Mutational analysis of a minibinder against an ArsR-family regulator

The target is a bacterial transcriptional regulator of the ArsR family, or possibly one domain of it, and the binder is a 74-residue miniprotein.

Target sequence: MKKNINKDIESSDEEYLNNDDDCEISTKDSNISSLIPKLPNDEEFSLLAGFFSVFSDPTRLKIISALSEKELCVHELSSLLDMKQPSISQHLKMLWQARVVKKRKVGLHVFYRLDDEHIEKIYTWGYEHVKE

Starting binder sequence: PSREEAATSAYVNMFAYDDEDEIEEYAEELLEKKGRGMLELALESMKKATELEEEGKQRAIRVRKRVLARAAAQ

Here is the predicted structure of the unmutated complex.
């Protein structure tokens, strides 16, 4: 039970000694500065924000959900979701530009699928989180 | 499916791509397989749908001119 000493006791003594100054000391010269190289840069955050913004629409989520089950064309999505083809096509273009879906031409038909397994997992994890 | 539904399907598939060479290849296949009337209806559907998207309208006009000119040369 003395796992409480579990601690790397001596490793925390400096911060422990300055507990009243934690906020002031932690601003510049603390371990917080070591976080900077672990963070993405501003350009990466901008790209990531743009990517996630595509998921913030119920219609696009319905399309992603359907495509997670099967590769589909616009006509099939239109029928499945009871929406007009031009509306589905607009959403598919947004998804394609954000690299959420891929497309493949077979004769006069264009089929869509999720870009990779990361997209499927983002949808699935988001759905599970919301349903908790 | 109605002729209008088929034309809508054709234009949404044709303009799933932004590369004009790919769009023209699709349009030529549409012309060959479904005829000039279907191609014209699909391109007219695109012009109507993209009144707010001037780039798409100009693209449809260019595709029509090039595909029909090449077809007439045969």
């Amino acid at each position: 039970m003395k796992k409480n000493i579990n601690k790397d006791i001596e490793s925390s003594d400096e911060e422990y000694l300055n507990n009243d100054d934690d906020c002031e000391i932690s601003t510049k010269d603390s371990n917080i500065s070591s976080l900077i190289p672990k963070l993405p840069n501003d350009e990466e955050f901008s790209l990531l924000a743009g990517f996630f913004s595509v998921f913030s629409d119920p219609t696009r989520l319905k399309i992603i959900s359907a495509l997670s089950e099967k590769e589909l064309c616009v006509h099939e999505l239109s029928s499945l979701l009871d929406m007009k083809q031009p509306s589905i096509s607009q959403h598919l273009k947004m998804l394609w530009q954000a690299r959420v879906v891929k497309k493949r031409k077979v004769g006069l038909h264009v089929f869509y699928r999720l870009d990779d397994e990361h997209i499927e997992k983002i949808y699935t994890w988001g759905y599970e989180h919301v349903k908790e | 499916p109605s002729r209008e539904e088929a034309a809508t399907s054709a234009y949404v598939n044709m303009f799933a791509y932004d590369d004009e060479d790919e769009i023209e290849e699709y349009a030529e296949e549409l012309l060959e397989k479904k005829g000039r009337g279907m191609l014209e209806l699909a391109l007219e559907s695109m012009k109507k749908a993209t009144e707010l998207e001037e780039e798409g309208k100009q693209r449809a006009i260019r595709v029509r001119k090039r595909v029909l000119a090449r077809a007439a040369a045969q």

The target site comprises V74, H75, Q85, P86, S87, S89, Q90, K93, W96 and Q97 in helices, K103, K105, V110 and Y112 in strands, and K84, G107 and L108 in loops. All structures and changes in binding described here are computed, not measured.

Each variant is compared with the parent, the best design up to that point, and every mutation is in the binder. The first parent is the starting design, which has no reliably modelled position on the target, so its residues cannot be assigned contacts.

The first variant, S9P, replaces a serine in helix 1. Predicted binding is weaker, and the pose remains uncertain. Proline lacks the amide hydrogen that a helix uses for hydrogen bonding, so it may disturb this one.

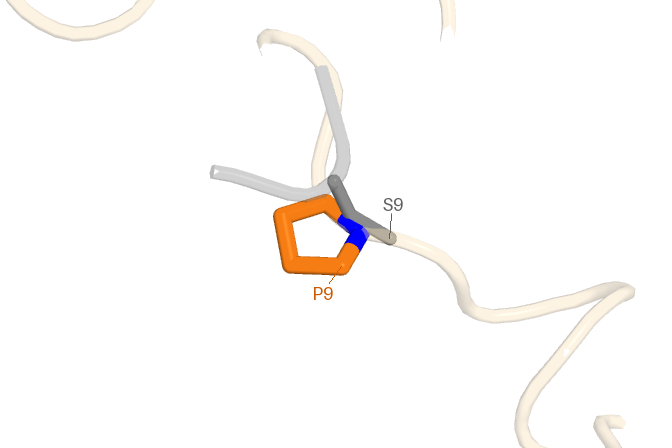
S9P, with the old binder laid onto the new pose and no target residue near enough to draw; in close-ups the old side chain is gray, the new one orange and target residues blue. Only one of the repeated predictions is pictured each time, with dashes for its possible hydrogen bonds; a bond that most other predictions lack is treated as absent in the text.

D18N removes a negative charge from the loop after helix 1, while L30A shortens a leucine in helix 2. The pair is inferior by the score. No clear pose emerges, and the two effects cannot be separated.

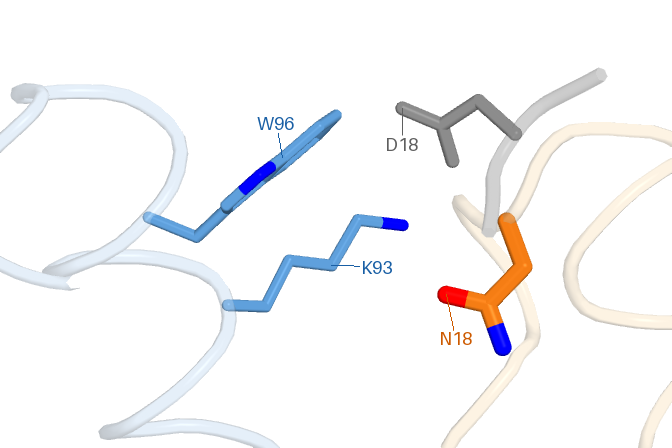
D18N, shown with target K93 and W96.

K33Q exchanges a helix 2 lysine for neutral glutamine. Predicted binding is essentially unchanged and the placement is still unresolved, suggesting that this charge matters little in this parent.

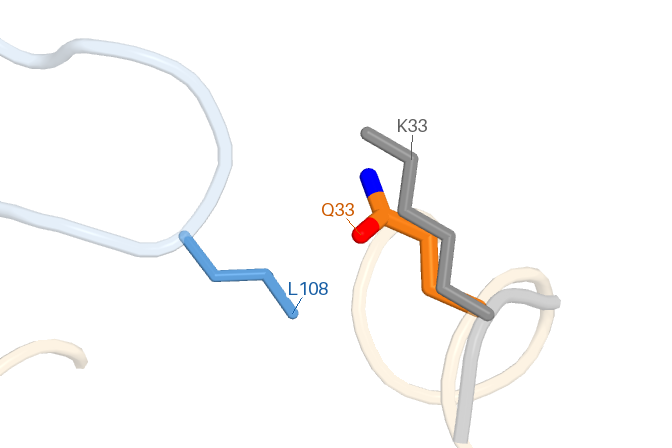
K33Q, shown with target L108.

A16P replaces an alanine in helix 1. The variant has weaker predicted binding and no settled pose. As at position 9, proline may strain the helical backbone.

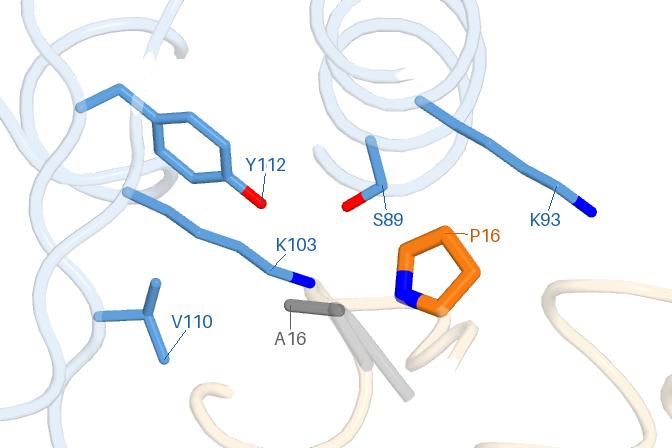
A16P, shown with target S89, K93, K103, V110 and Y112.

In helix 2, K34M swaps lysine for an uncharged chain of similar length. The score is about level with the parent's, and the binder still lacks a definite position.

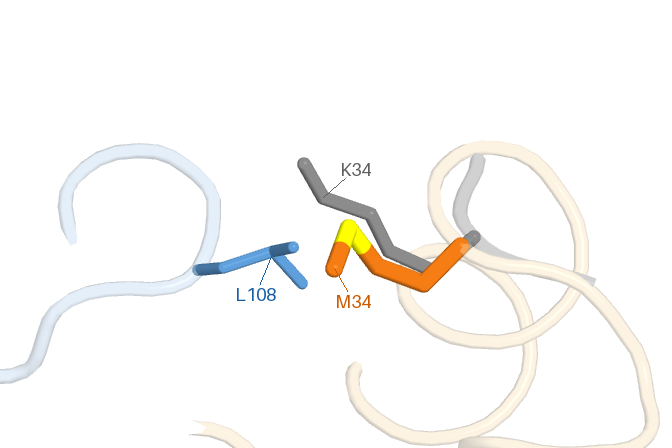
K34M, shown with target L108.

E29Y puts an aromatic ring in place of a glutamate in the same helix. By the score it is inferior. Losing an acid could be costly against a lysine-rich site, although no dependable pose supports this reading.

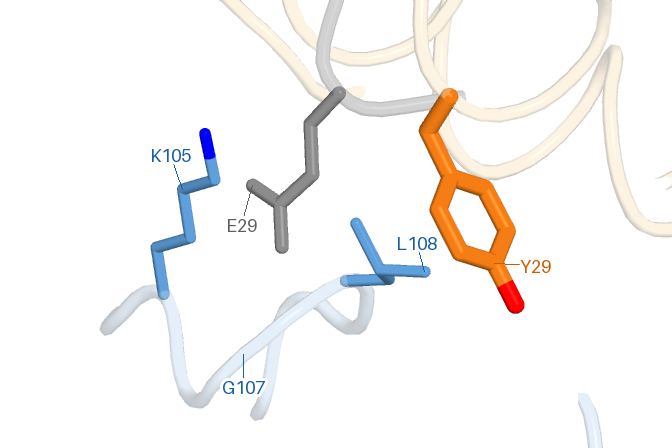
E29Y, shown with target K105, G107 and L108.

K34A trims the lysine at position 34 to a methyl group. Predicted binding hardly moves, and the pose stays ambiguous. Together with K34M, this suggests that the starting design gains little from that lysine.

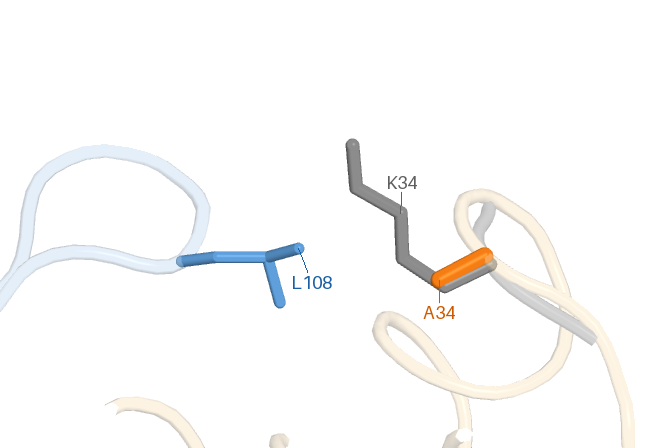
K34A, shown with target L108.

Y26H replaces a helix 2 tyrosine with a smaller, more polar ring. Predicted binding weakens, with no trustworthy contacts to explain why.

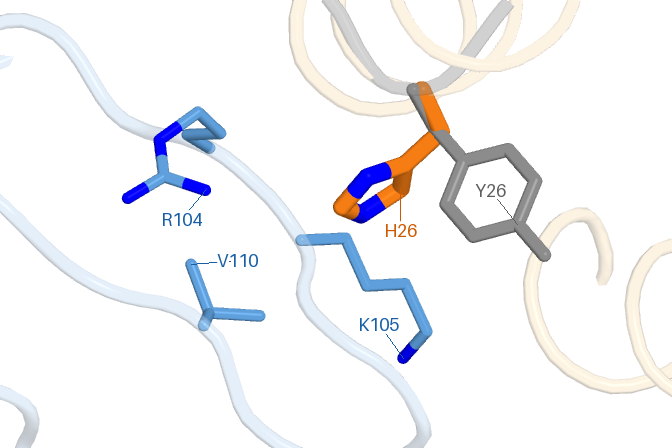
Y26H, with the old binder laid onto the new pose, shown with target R104, K105 and V110.

L30S exchanges the helix 2 leucine for a small polar residue. This variant is inferior by the score and has no firm placement. Both variants that shrink L30 fare worse, so its nonpolar bulk may be useful.

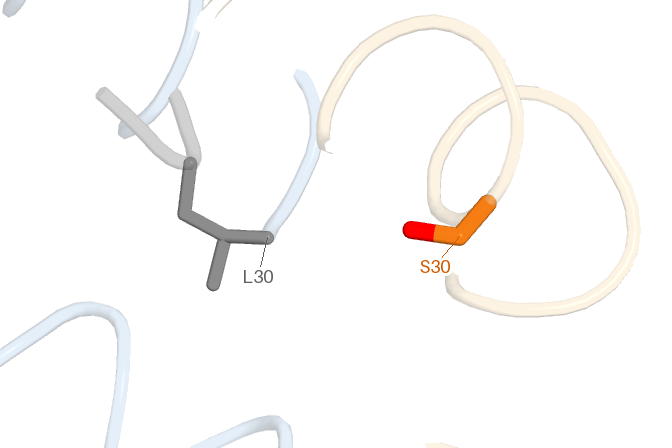
L30S, with the old binder laid onto the new pose and no target residue close enough to draw.

D18F substitutes phenylalanine for the loop aspartate. Predicted binding is weaker, again without a clear pose. The result is consistent with a role for the negative charge, which the earlier variant containing D18N also lacks.

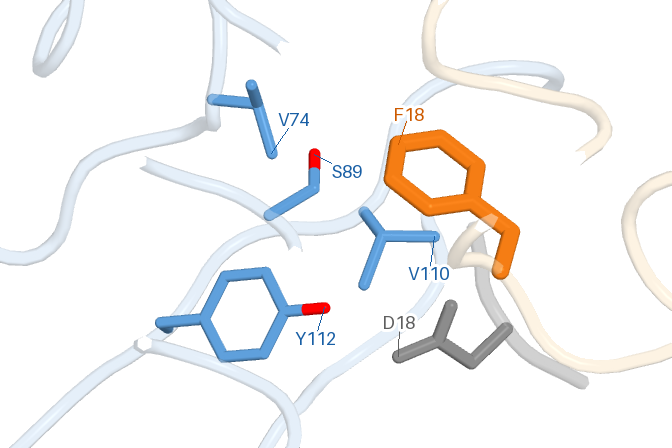
D18F, with the old binder laid onto the new pose, shown with target V74, S89, V110 and Y112.

Y26L replaces the helix 2 tyrosine with an aliphatic side chain. The score places it below the parent, and its position is undetermined. Since neither histidine nor leucine stands in for tyrosine, the large ring or its hydroxyl may be needed.

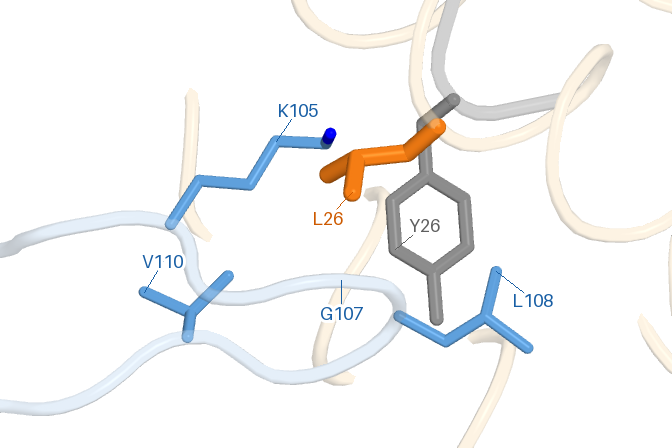
Y26L, shown with target K105, G107, L108 and V110.

The next variant combines S9N in helix 1 with Y17F in the following loop; neither original residue has assignable contacts. Predicted binding is stronger, and this variant becomes the parent. The binder now adopts a defined pose, in which N9 hydrogen-bonds to target Q85 and F17 packs against target K105 and V110. Asparagine's longer reach may suit pairing with the glutamine, while a ring without a hydroxyl may suit valine and the hydrocarbon stem of lysine. Neither mutation is tested alone, so the gain belongs to the pair.

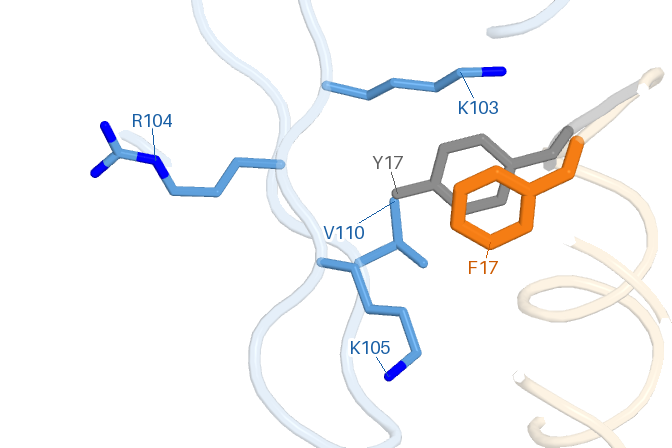
Y17F, shown with target K103, R104, K105 and V110.

K34Y changes the helix 2 lysine, which in this parent rests against target L108. The variant is superior by the score and is carried forward. Y34 touches the same leucine, and its broad ring may cover that nonpolar side chain more fully. Methionine and alanine made little difference here, so removing the charge may not suffice, though they were tried in a parent without a defined pose.

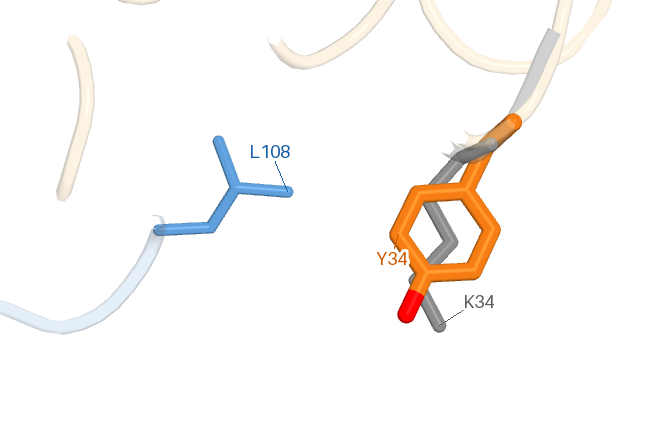
K34Y, shown with target L108.

R64M replaces a helix 4 arginine that makes no consistent contact with the target. Predicted binding is much stronger, and the mutation joins the parent. M64 has no lasting target contact either, but helix 1 engages differently. Binder T8 and Y11 now pack against target Q85 and P86 respectively, and the backbone of binder V12 hydrogen-bonds to target S89. Meanwhile, binder N9 loses its packing against Q85, and binder A16 loses both its backbone hydrogen bond to K103 and its contact with V110. The effect appears indirect, perhaps through the binder's internal packing or reduced positive charge, and the contacts do not establish the cause.

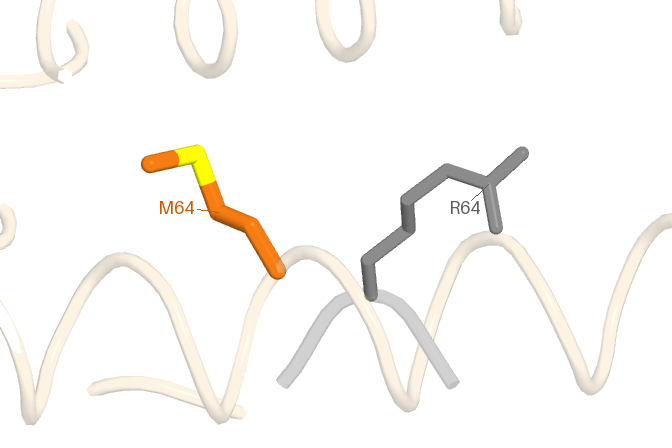
R64M, with no target residue close enough to draw.

A16W and L52M are introduced together. In the parent, A16 of helix 1 lies against target K103, and the loop residue L52 against target P86. Predicted binding is far weaker, so both are discarded. W16 reaches target L92, K93, W96, K103 and Y112, with a hydrogen bond to Y112, and M52 still touches P86. However, binder F17 loses its packing on K105 and V110, and binder E53 its packing on Q90. The bulky tryptophan may displace its neighbour, although methionine could share the blame. Extra contacts at one position need not improve the interface as a whole.

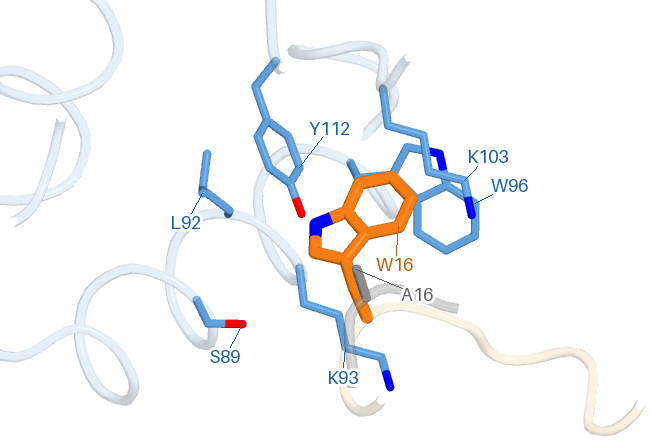
A16W, shown with target S89, L92, K93, W96, K103 and Y112.

F15L alters a helix 1 phenylalanine that packs against target S89, Q90 and K93 and hydrogen-bonds to K93 through its backbone. By the score the variant is inferior, and the parent is retained. L15 keeps only the backbone bond. The binder's T8–Q85 packing and V12–S89 hydrogen bond also disappear, while its A16 trades packing on K103 for a backbone bond to that residue and contact with V110. These changes partly reverse those seen with R64M, suggesting that the flat ring helps hold helix 1 against the target helix.

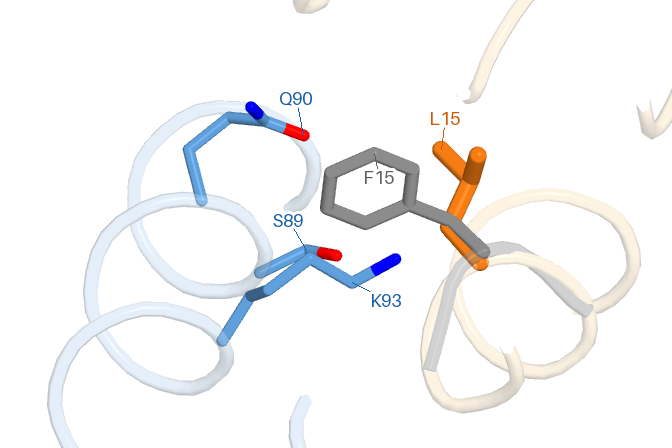
F15L, shown with target S89, Q90 and K93.

L52A shortens the loop leucine that packs against target P86. Predicted binding weakens sharply, and the mutation is not kept. A52 only grazes target Q90, and three helix 1 contacts vanish: T8 with target Q85, Y11 with P86, and A16 with K103. Leucine probably provides a nonpolar seat for the proline ring that also steadies the rest of the interface.

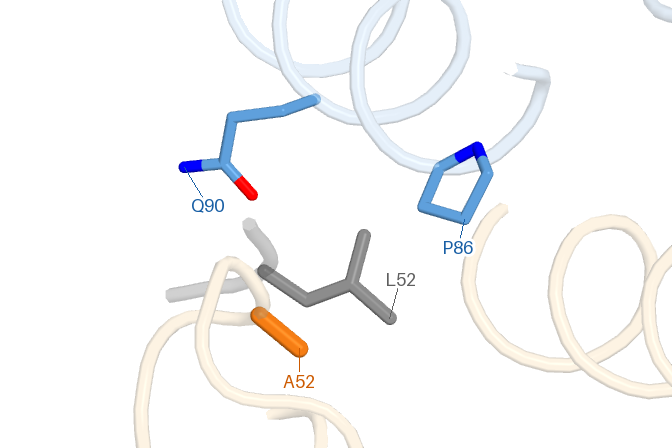
L52A, shown with target P86 and Q90.

The best design overall carries S9N, Y17F, K34Y and R64M. Its predicted binding is much stronger than that of the starting design, and its interface is modelled with confidence.

Final binder sequence: PSREEAATNAYVNMFAFDDEDEIEEYAEELLEKYGRGMLELALESMKKATELEEEGKQRAIRVMKRVLARAAAQ

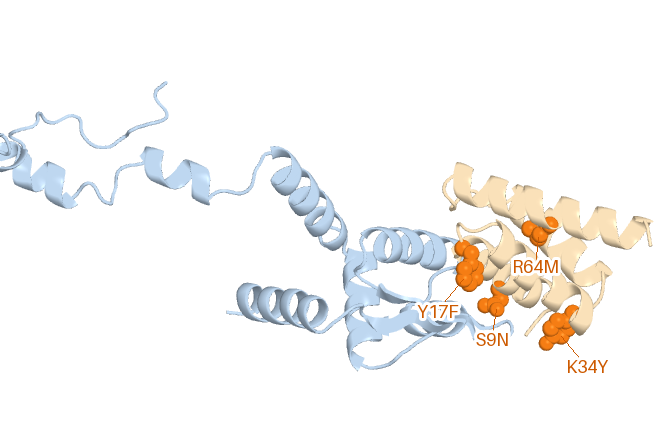
The whole final complex, with the target pale blue, the binder pale orange and side chains that differ from the start as orange spheres.

Against the target's helices, the predictions favor nonpolar packing edged by hydrogen bonds. Binder T8, Y11, V12 and L52 surround target P86, with leucine strongly preferred to alanine at 52, and the aromatic F15 lies across target S89, Q90 and K93. Binder E5 and N9 supply polar partners for target H75 and Q85.

Against the strands and their connecting loop, the predictions favor rings and other nonpolar surfaces. Binder F17 covers target K103, K105 and V110, while binder Y26, L30 and Y34 gather around target L108. Binder D18 and E29 form salt bridges with target K93 and K105 respectively. These final contacts offer plausible reasons for the early losses at positions 18, 26, 29 and 30. Away from the interface, methionine is favored over arginine at 64.

The predictions argue against proline at 9 or 16, smaller side chains at 15, 26, 30 or 52, and loss of the acids at 18 and 29. Position 16 is probably best kept small, although tryptophan was tested there only alongside L52M.